The specificity protein of a type I restriction-modification system from Lactobacillaceae posed a problem of mixed chemistry. The site consisted mostly of loops, with positive and negative charges, small polar groups and aromatic rings that a nanobody had to accommodate together.

Target sequence: MKYRLSDISTIISGGTPKKKVKEYWNGSIPWITIKDFNAKKTNSFTNYISEKGLNNSSANLTKENDILISSRGTVGKLLMVKSGMAFNQSIYDIRTDTKKVNSDYLYYWLYKNIEEIKQKVHGSVFDTITRETFDLIEIALPDLSVQSEISSKIKVIDEKIEANQQINDNLVV

Starting nanobody: QVQLVETGGGLVQPGGSLRLSCTASGFDIENELMTWYRQAPGKQRELVAVIDGADGKTNYTDSVRGRFTISRDNTKNMVYLQMNSLKPEDTAVYYCNVDSLNSWGQGTQVTVSS

Backbone model:
Amino acid sequence: MKYRLSDISTIISGGTPKKKVKEYWNGSIPWITIKDFNAKKTNSFTNYISEKGLNNSSANLTKENDILISSRGTVGKLLMVKSGMAFNQSIYDIRTDTKKVNSDYLYYWLYKNIEEIKQKVHGSVFDTITRETFDLIEIALPDLSVQSEISSKIKVIDEKIEANQQINDNLVV
Amino acid sequence: QVQLVETGGGLVQPGGSLRLSCTASGFDIENELMTWYRQAPGKQRELVAVIDGADGKTNYTDSVRGRFTISRDNTKNMVYLQMNSLKPEDTAVYYCNVDSLNSWGQGTQVTVSS
């Protein structure tokens, strides 16, 4: 069954609290920027905002297993996140409808297809993902059980590669 | 309340120029991706130009590159589209949009006709 990406997910925008208001910053809420996109997941963050910053800006919080995608600058980087993080305007949060799509399956599908997506949307040399981009992307989805089986196999391999890279990095002097 | 209001459309001869303005209220444009779209009669709406609030980079669809210039004034909270060397193919309703908030103006008509 073919779906538009916007039919199987909610697209949520980021925000930036006013930088001149010091009380909006250096709180406990991670504020993700494109610089934090280094792997499928991250445990470290460069910037933080306060609850005042969140509540007095257009910033929104992630939910568990949301997929962040960079829409500007270095376009098409992906990050899967836990709940409770904010992010800036250069990032879209793709929140899956879990009744239709497995979040890990969608992550790996986007990862595989992102360069083709970038070439086809808006029909030109735009180096930007817009909200309309998500209406133009089509994905053929198998049943959820098949999605889970496929993504579980890829995830095991992906995690083994990451663990081997960590071991190799630790052995290098 | 988020609002975008376009002005500056009109009738112009081929080869002429127009400057479109977009007044934004209810949000700051500084960190946003601000965009211009256009829709000709009977056609789908198309992205024309973008300006990235984070780094100021601009981009354009191929048919307007070198002729149109998007710019902004953060202190006035305004976005502009300078349209030079206009062609009949540029005839459309032009819309200002803030991408993150999915908010649109009502549009301004540009007609290029001899």

All structures and outcomes here were computed, and none was confirmed by experiment. Residues were numbered sequentially along each chain, without an antibody numbering scheme.

In the starting model, binder Leu33 and Asp52 met target Arg72, while binder Leu47, Val50, Asn59 and Thr61 gathered around target Phe126. The binder's CDR3 loop lay against target Ser13, Tyr92, Thr130 and Arg131. Each variant was compared with the parent sequence, the best design up to that point.

The first variant combined Asn59Asp and Ser100Thr. In CDR2, Asn59 had touched target Phe126 and hydrogen-bonded to the Val125 backbone; in CDR3, Ser100 had made backbone hydrogen bonds to target Ser13, Tyr92 and Arg131. Affinity was expected to stay about the same, and neither mutation was kept. The bonds to target Val125 and Tyr92 disappeared while Thr100 added packing against target Ser13, so small losses and gains may have cancelled.

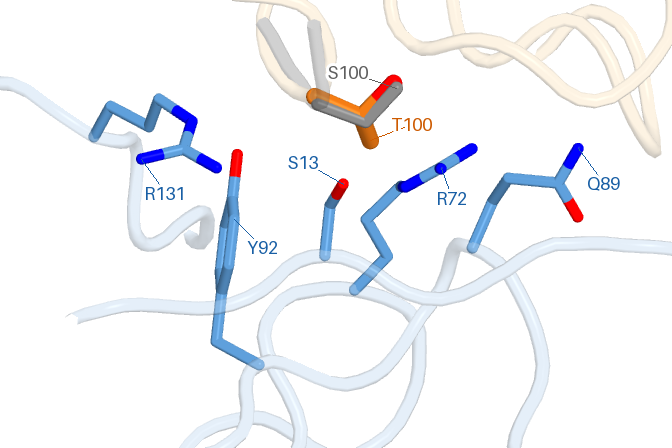
Ser100Thr is shown with the old side chain in gray, the new in orange, and target Ser13, Arg72, Gln89, Tyr92 and Arg131 in blue. Only one of the repeated predictions is pictured each time, with dashes for its possible hydrogen bonds; some don't hold up in repeat predictions, and the text doesn't count them.

Asn31Gln in CDR1 came with Val50Phe in CDR2. Asn31 had made a backbone hydrogen bond to target Arg72, and Val50 had rested on target Phe126. The pair was expected to enhance affinity, and this variant became the parent sequence. In a shifted pose, Gln31 bonded to the backbone of target Thr16 and Pro17 and touched Lys18, while Phe50 met target Arg72. Binder Asp28 gained a salt bridge to target Lys18, although some contacts elsewhere were lost. The longer side chains may have reached more of the surface, but their contributions could not be separated.

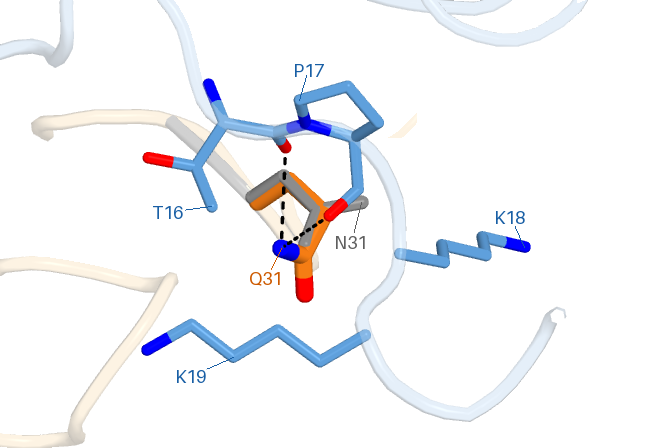
Asn31Gln is shown near target Thr16, Pro17, Lys18 and Lys19, with the old binder laid onto the new pose.

Next came Glu30Met, Asn59Ser and Ser100Arg. Glu30 in CDR1 had only grazed target Lys18 and Lys20, Asn59 had no stable partner, and Ser100 had bonded to target Ser58. The result was expected to be a stronger binder, so all three mutations entered the parent sequence. Met30 made no lasting contact, and Ser59 touched target Phe126. Arg100 lay against target Ser13 and Gln89, hydrogen-bonded to Ser58 and the Gly14 backbone, and made backbone bonds to Tyr92 and Arg131. Arginine's reach and hydrogen-bond donors plausibly suited this polar patch, though it was not tested alone. The pose moved again, returning Gln31 to target Arg72, breaking the Asp28 salt bridge and leaving Phe50 on target Phe126, Asp127 and Thr128.

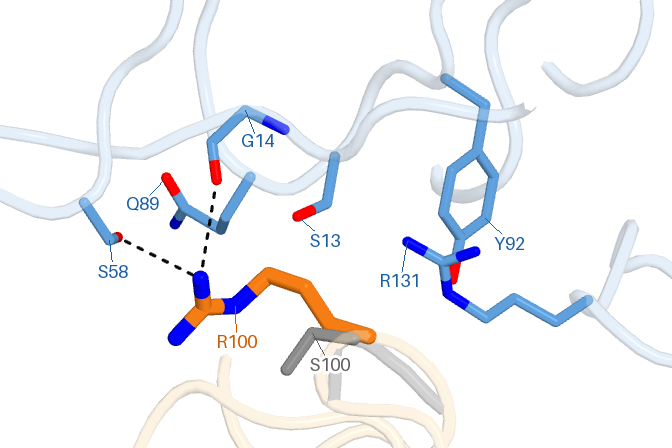
Ser100Arg is shown among target Ser13, Gly14, Ser58, Gln89, Tyr92 and Arg131, with the old binder laid onto the new pose.

Leu33Asn and Asp99Asn altered CDR1 and CDR3. Leu33 had packed against target Arg72 and Thr128, while Asp99 had touched target Thr130 and bonded to Tyr92 and the Arg131 backbone. Together they were expected to reduce affinity sharply. No reliable pose emerged, so the loss of nonpolar packing or of negative charge remained only a possible cause.

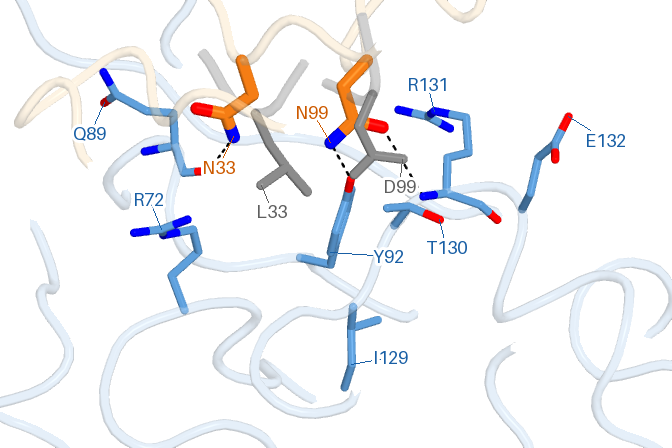
Asp99Asn and Leu33Asn are shown with target Arg72, Gln89, Tyr92, Thr130 and Arg131.

Another variant paired Leu33Phe with Ser59Met, enlarging the leucine beside target Arg72 and Thr128 and the serine beside target Phe126. It was expected to be a much weaker binder. Met59 still touched target Phe126, but Phe33 kept only target Arg72, and binder Lys57 lost its salt bridge to target Asp127. Extra bulk at either position may have disturbed the fit.

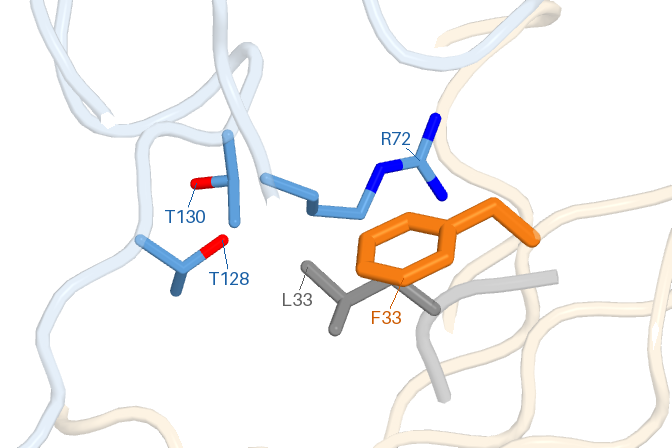
Leu33Phe is shown beside target Arg72, Thr128 and Thr130.

Asp52Arg reversed a CDR2 charge that had paired with target Arg72, while Arg100Ser shortened the side chain that had reached target Ser13, Gly14, Ser58 and Gln89. These mutations were expected to hurt badly. The binder could not be placed with confidence; repulsion between the arginines and loss of the CDR3 contacts were both plausible reasons.

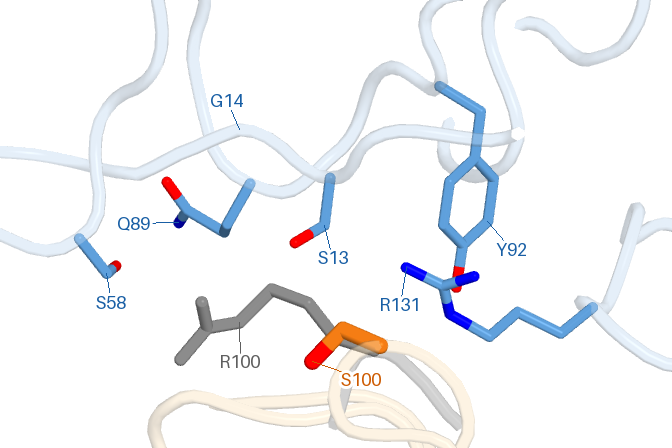
Arg100Ser is shown near target Ser13, Gly14, Ser58 and Gln89, with the variant laid onto the earlier design's pose.

Glu32Asp and Ser59Arg followed. Glu32 in CDR1 had brushed target Arg72, and Ser59 had sat against target Phe126. The combination was expected to reduce affinity greatly. Both new residues kept those contacts, yet binder Leu33, Tyr37 and Thr61 lost their links to target Thr128, Thr130 and Ser124, respectively. Local contacts did not explain the result, which may have reflected a wider loosening.

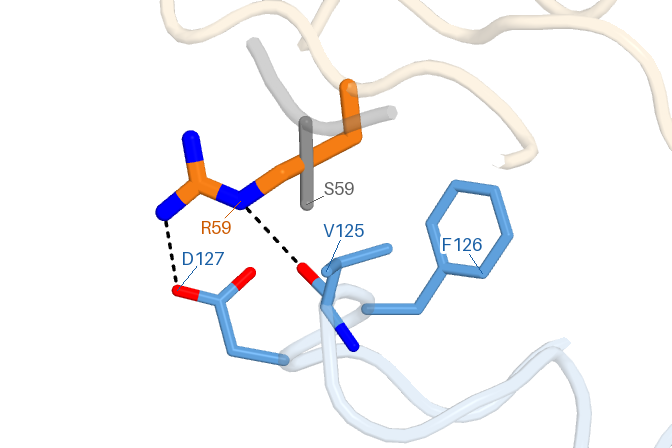
Ser59Arg is shown beside target Val125, Phe126 and Asp127.

Phe50Trp, Lys57Asp and Ser59Asp all lay in CDR2. Phe50 had covered target Phe126 through Thr128, Lys57 had paired with target Asp127, and Ser59 had touched target Phe126. A far weaker binder was expected, and its pose was uncertain. Target Asp127 may have repelled the added negative charge, or tryptophan may have been too large. Aspartate at binder position 59 had, however, been tolerated in the first variant.

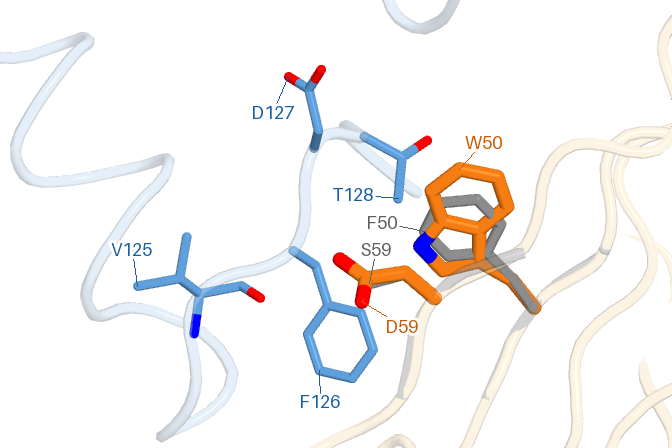
Phe50Trp and Ser59Asp are shown against target Val125 through Thr128, with the variant laid onto the earlier design's pose.

Leu33Gln and Asp52Trp changed two partners of target Arg72, one that had packed against it and one that had balanced its charge. The variant was expected to be a much weaker binder. Without a dependable pose, the cause could only be inferred: the arginine had lost both a nonpolar neighbor and a counter-charge.

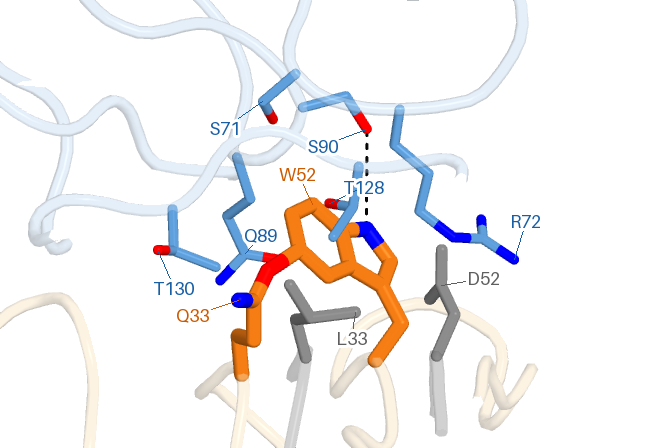
Asp52Trp and Leu33Gln are shown with target Ser71, Arg72, Gln89 and Thr128.

Phe50Tyr, Asp52Gln and Asp99Gln added a hydroxyl to the ring on target Phe126 and neutralized the aspartates that had bonded to target Arg72 and Tyr92. This set was expected to hurt severely. Its contacts could not be assigned, although a neutral glutamine could not have preserved the salt bridge to target Arg72.

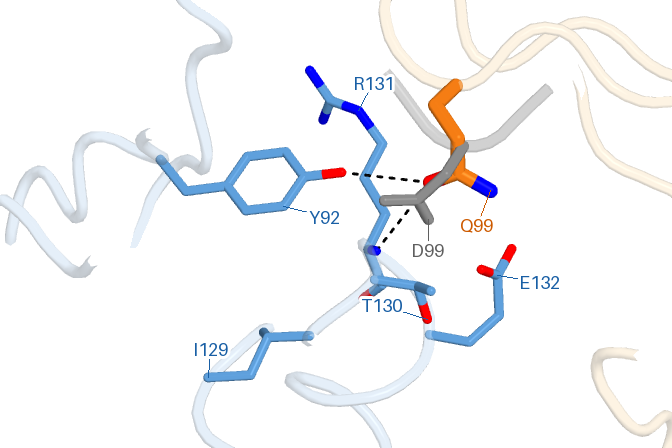
Asp99Gln is shown near target Tyr92 and Ile129 through Glu132.

Phe50Trp and Ser59Arg were then combined with Asp99Glu. The first two positions had flanked target Phe126, and Asp99 had engaged target Tyr92, Thr130 and Arg131. The mutations were expected to reduce affinity steeply, and no trustworthy pose was found. All three side chains grew, making crowding one possible explanation.

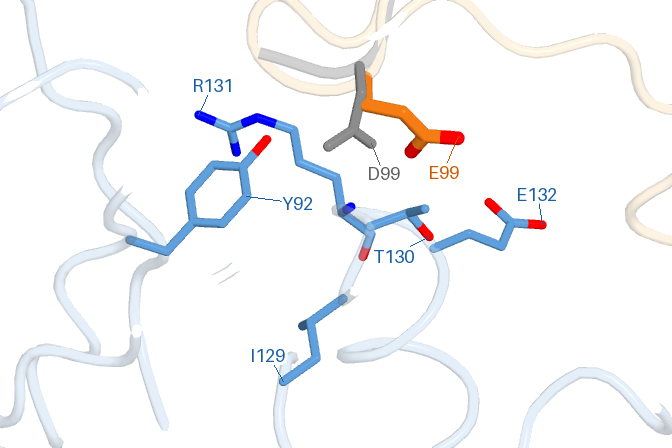
Asp99Glu is shown near target Tyr92, Thr130 and Arg131, with the variant laid onto the earlier design's pose.

Leu33Phe, Phe50Tyr and Asp52Gly came together. Leu33 and Asp52 had held target Arg72, while Phe50 had spanned target Phe126 through Thr128. This was expected to be a far weaker binder. Phe33 still met target Arg72, but Tyr50 retained only target Thr128, and Gly52 had no stable partner. The missing salt bridge and reduced packing probably both contributed.

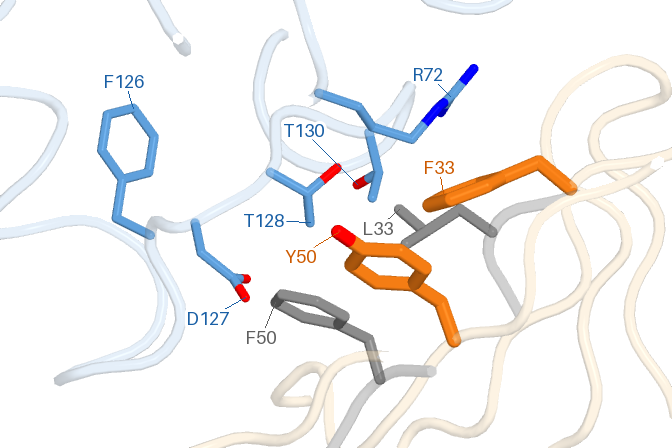
Phe50Tyr and Leu33Phe are shown with target Arg72, Phe126, Asp127, Thr128 and Thr130.

Phe50Leu with Asp52Gly removed the ring facing target Phe126 and the carboxylate facing target Arg72. The pair was expected to hurt greatly. Leu50 reached only target Thr128, Gly52 scarcely met target Arg72, and binder Leu33 lost its packing. Binder Asp55 formed a new salt bridge to target Arg72, which apparently could not make up for these losses.

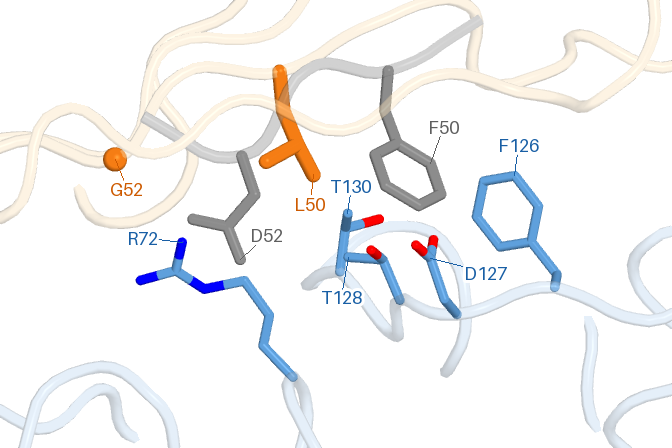
Phe50Leu and Asp52Gly are shown with target Arg72, Phe126, Asp127, Thr128 and Thr130.

Ser59Phe and Asp99Glu enlarged the serine beside target Phe126 and lengthened the acid bonded to target Tyr92 and Arg131. They were expected to reduce affinity markedly, and the pose was left unresolved. Because charge was conserved, size or hydrogen-bond geometry seemed the likelier cause.

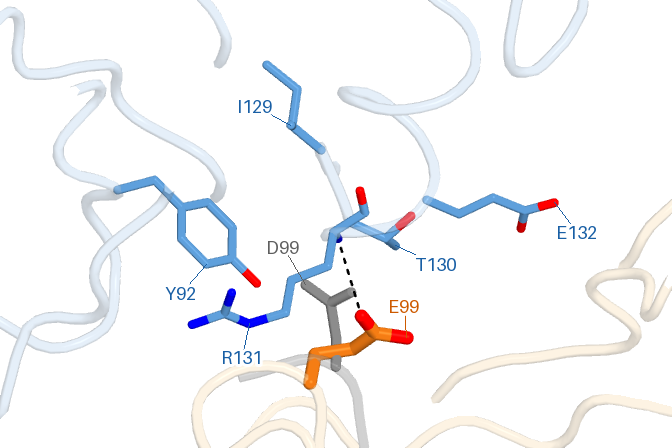
Asp99Glu is shown beside target Tyr92 and Ile129 through Glu132.

Leu33Ala, Lys57Arg and Asn102Tyr altered each CDR. Leu33 had contacted target Arg72 and Thr128, Lys57 had paired with target Asp127, and Asn102 had leaned on target Arg131. The variant was expected to be a much weaker binder. Tyr102 added contact with target Glu132 and a hydrogen bond to Asp135, but Ala33 only skimmed target Arg72, and Arg57 gave up the salt bridge. Those losses seemingly outweighed the new contacts.

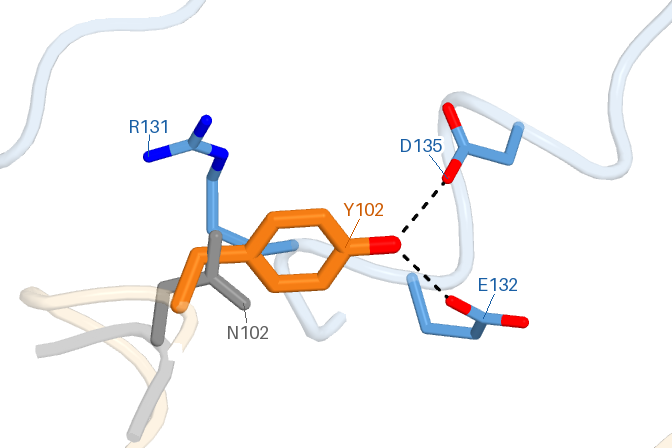
Asn102Tyr is shown with target Arg131, Glu132 and Asp135.

The best design overall was the third variant, carrying Glu30Met, Asn31Gln, Val50Phe, Asn59Ser and Ser100Arg. It was expected to be a stronger binder than the starting nanobody, and its interface was predicted with moderate confidence.

Final sequence: QVQLVETGGGLVQPGGSLRLSCTASGFDIMQELMTWYRQAPGKQRELVAFIDGADGKTSYTDSVRGRFTISRDNTKNMVYLQMNSLKPEDTAVYYCNVDRLNSWGQGTQVTVSS

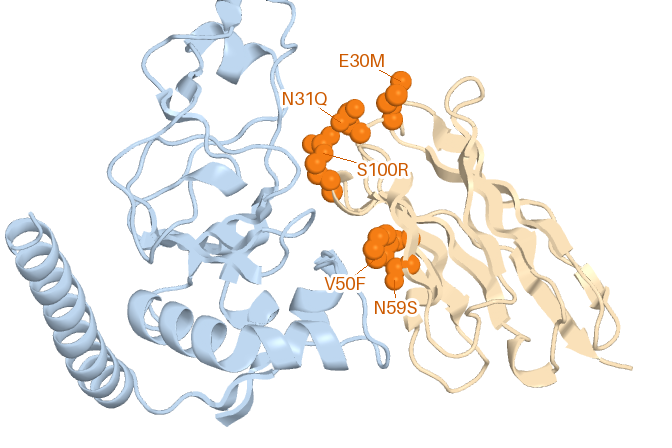
The final complex is shown with the target in pale blue, the binder in pale orange, and side chains that differ from the start as orange spheres.

No mutation was tested alone, so preferences at individual positions remained inferences. The predictions favored a binder that met target Arg72 with a medium-sized aliphatic residue, Leu33, and a short acid, Asp52. Along target Phe126 and Asp127, they favored aromatic Phe50, small Ser59 and positive Lys57. In CDR3, they favored short, acidic Asp99 against target Tyr92 and Arg131, and long, hydrogen-bonding Arg100 toward target Gly14 and Ser58. The binder's framework residues Tyr37, Arg45, Leu47, Thr61 and Asp62 also made contacts but were never varied. The predictions disfavored combinations that replaced Leu33, Asp52, Lys57 or Asp99, even with similar residues, exchanged Phe50 for tyrosine, tryptophan or leucine, or put a bulky side chain at binder position 59.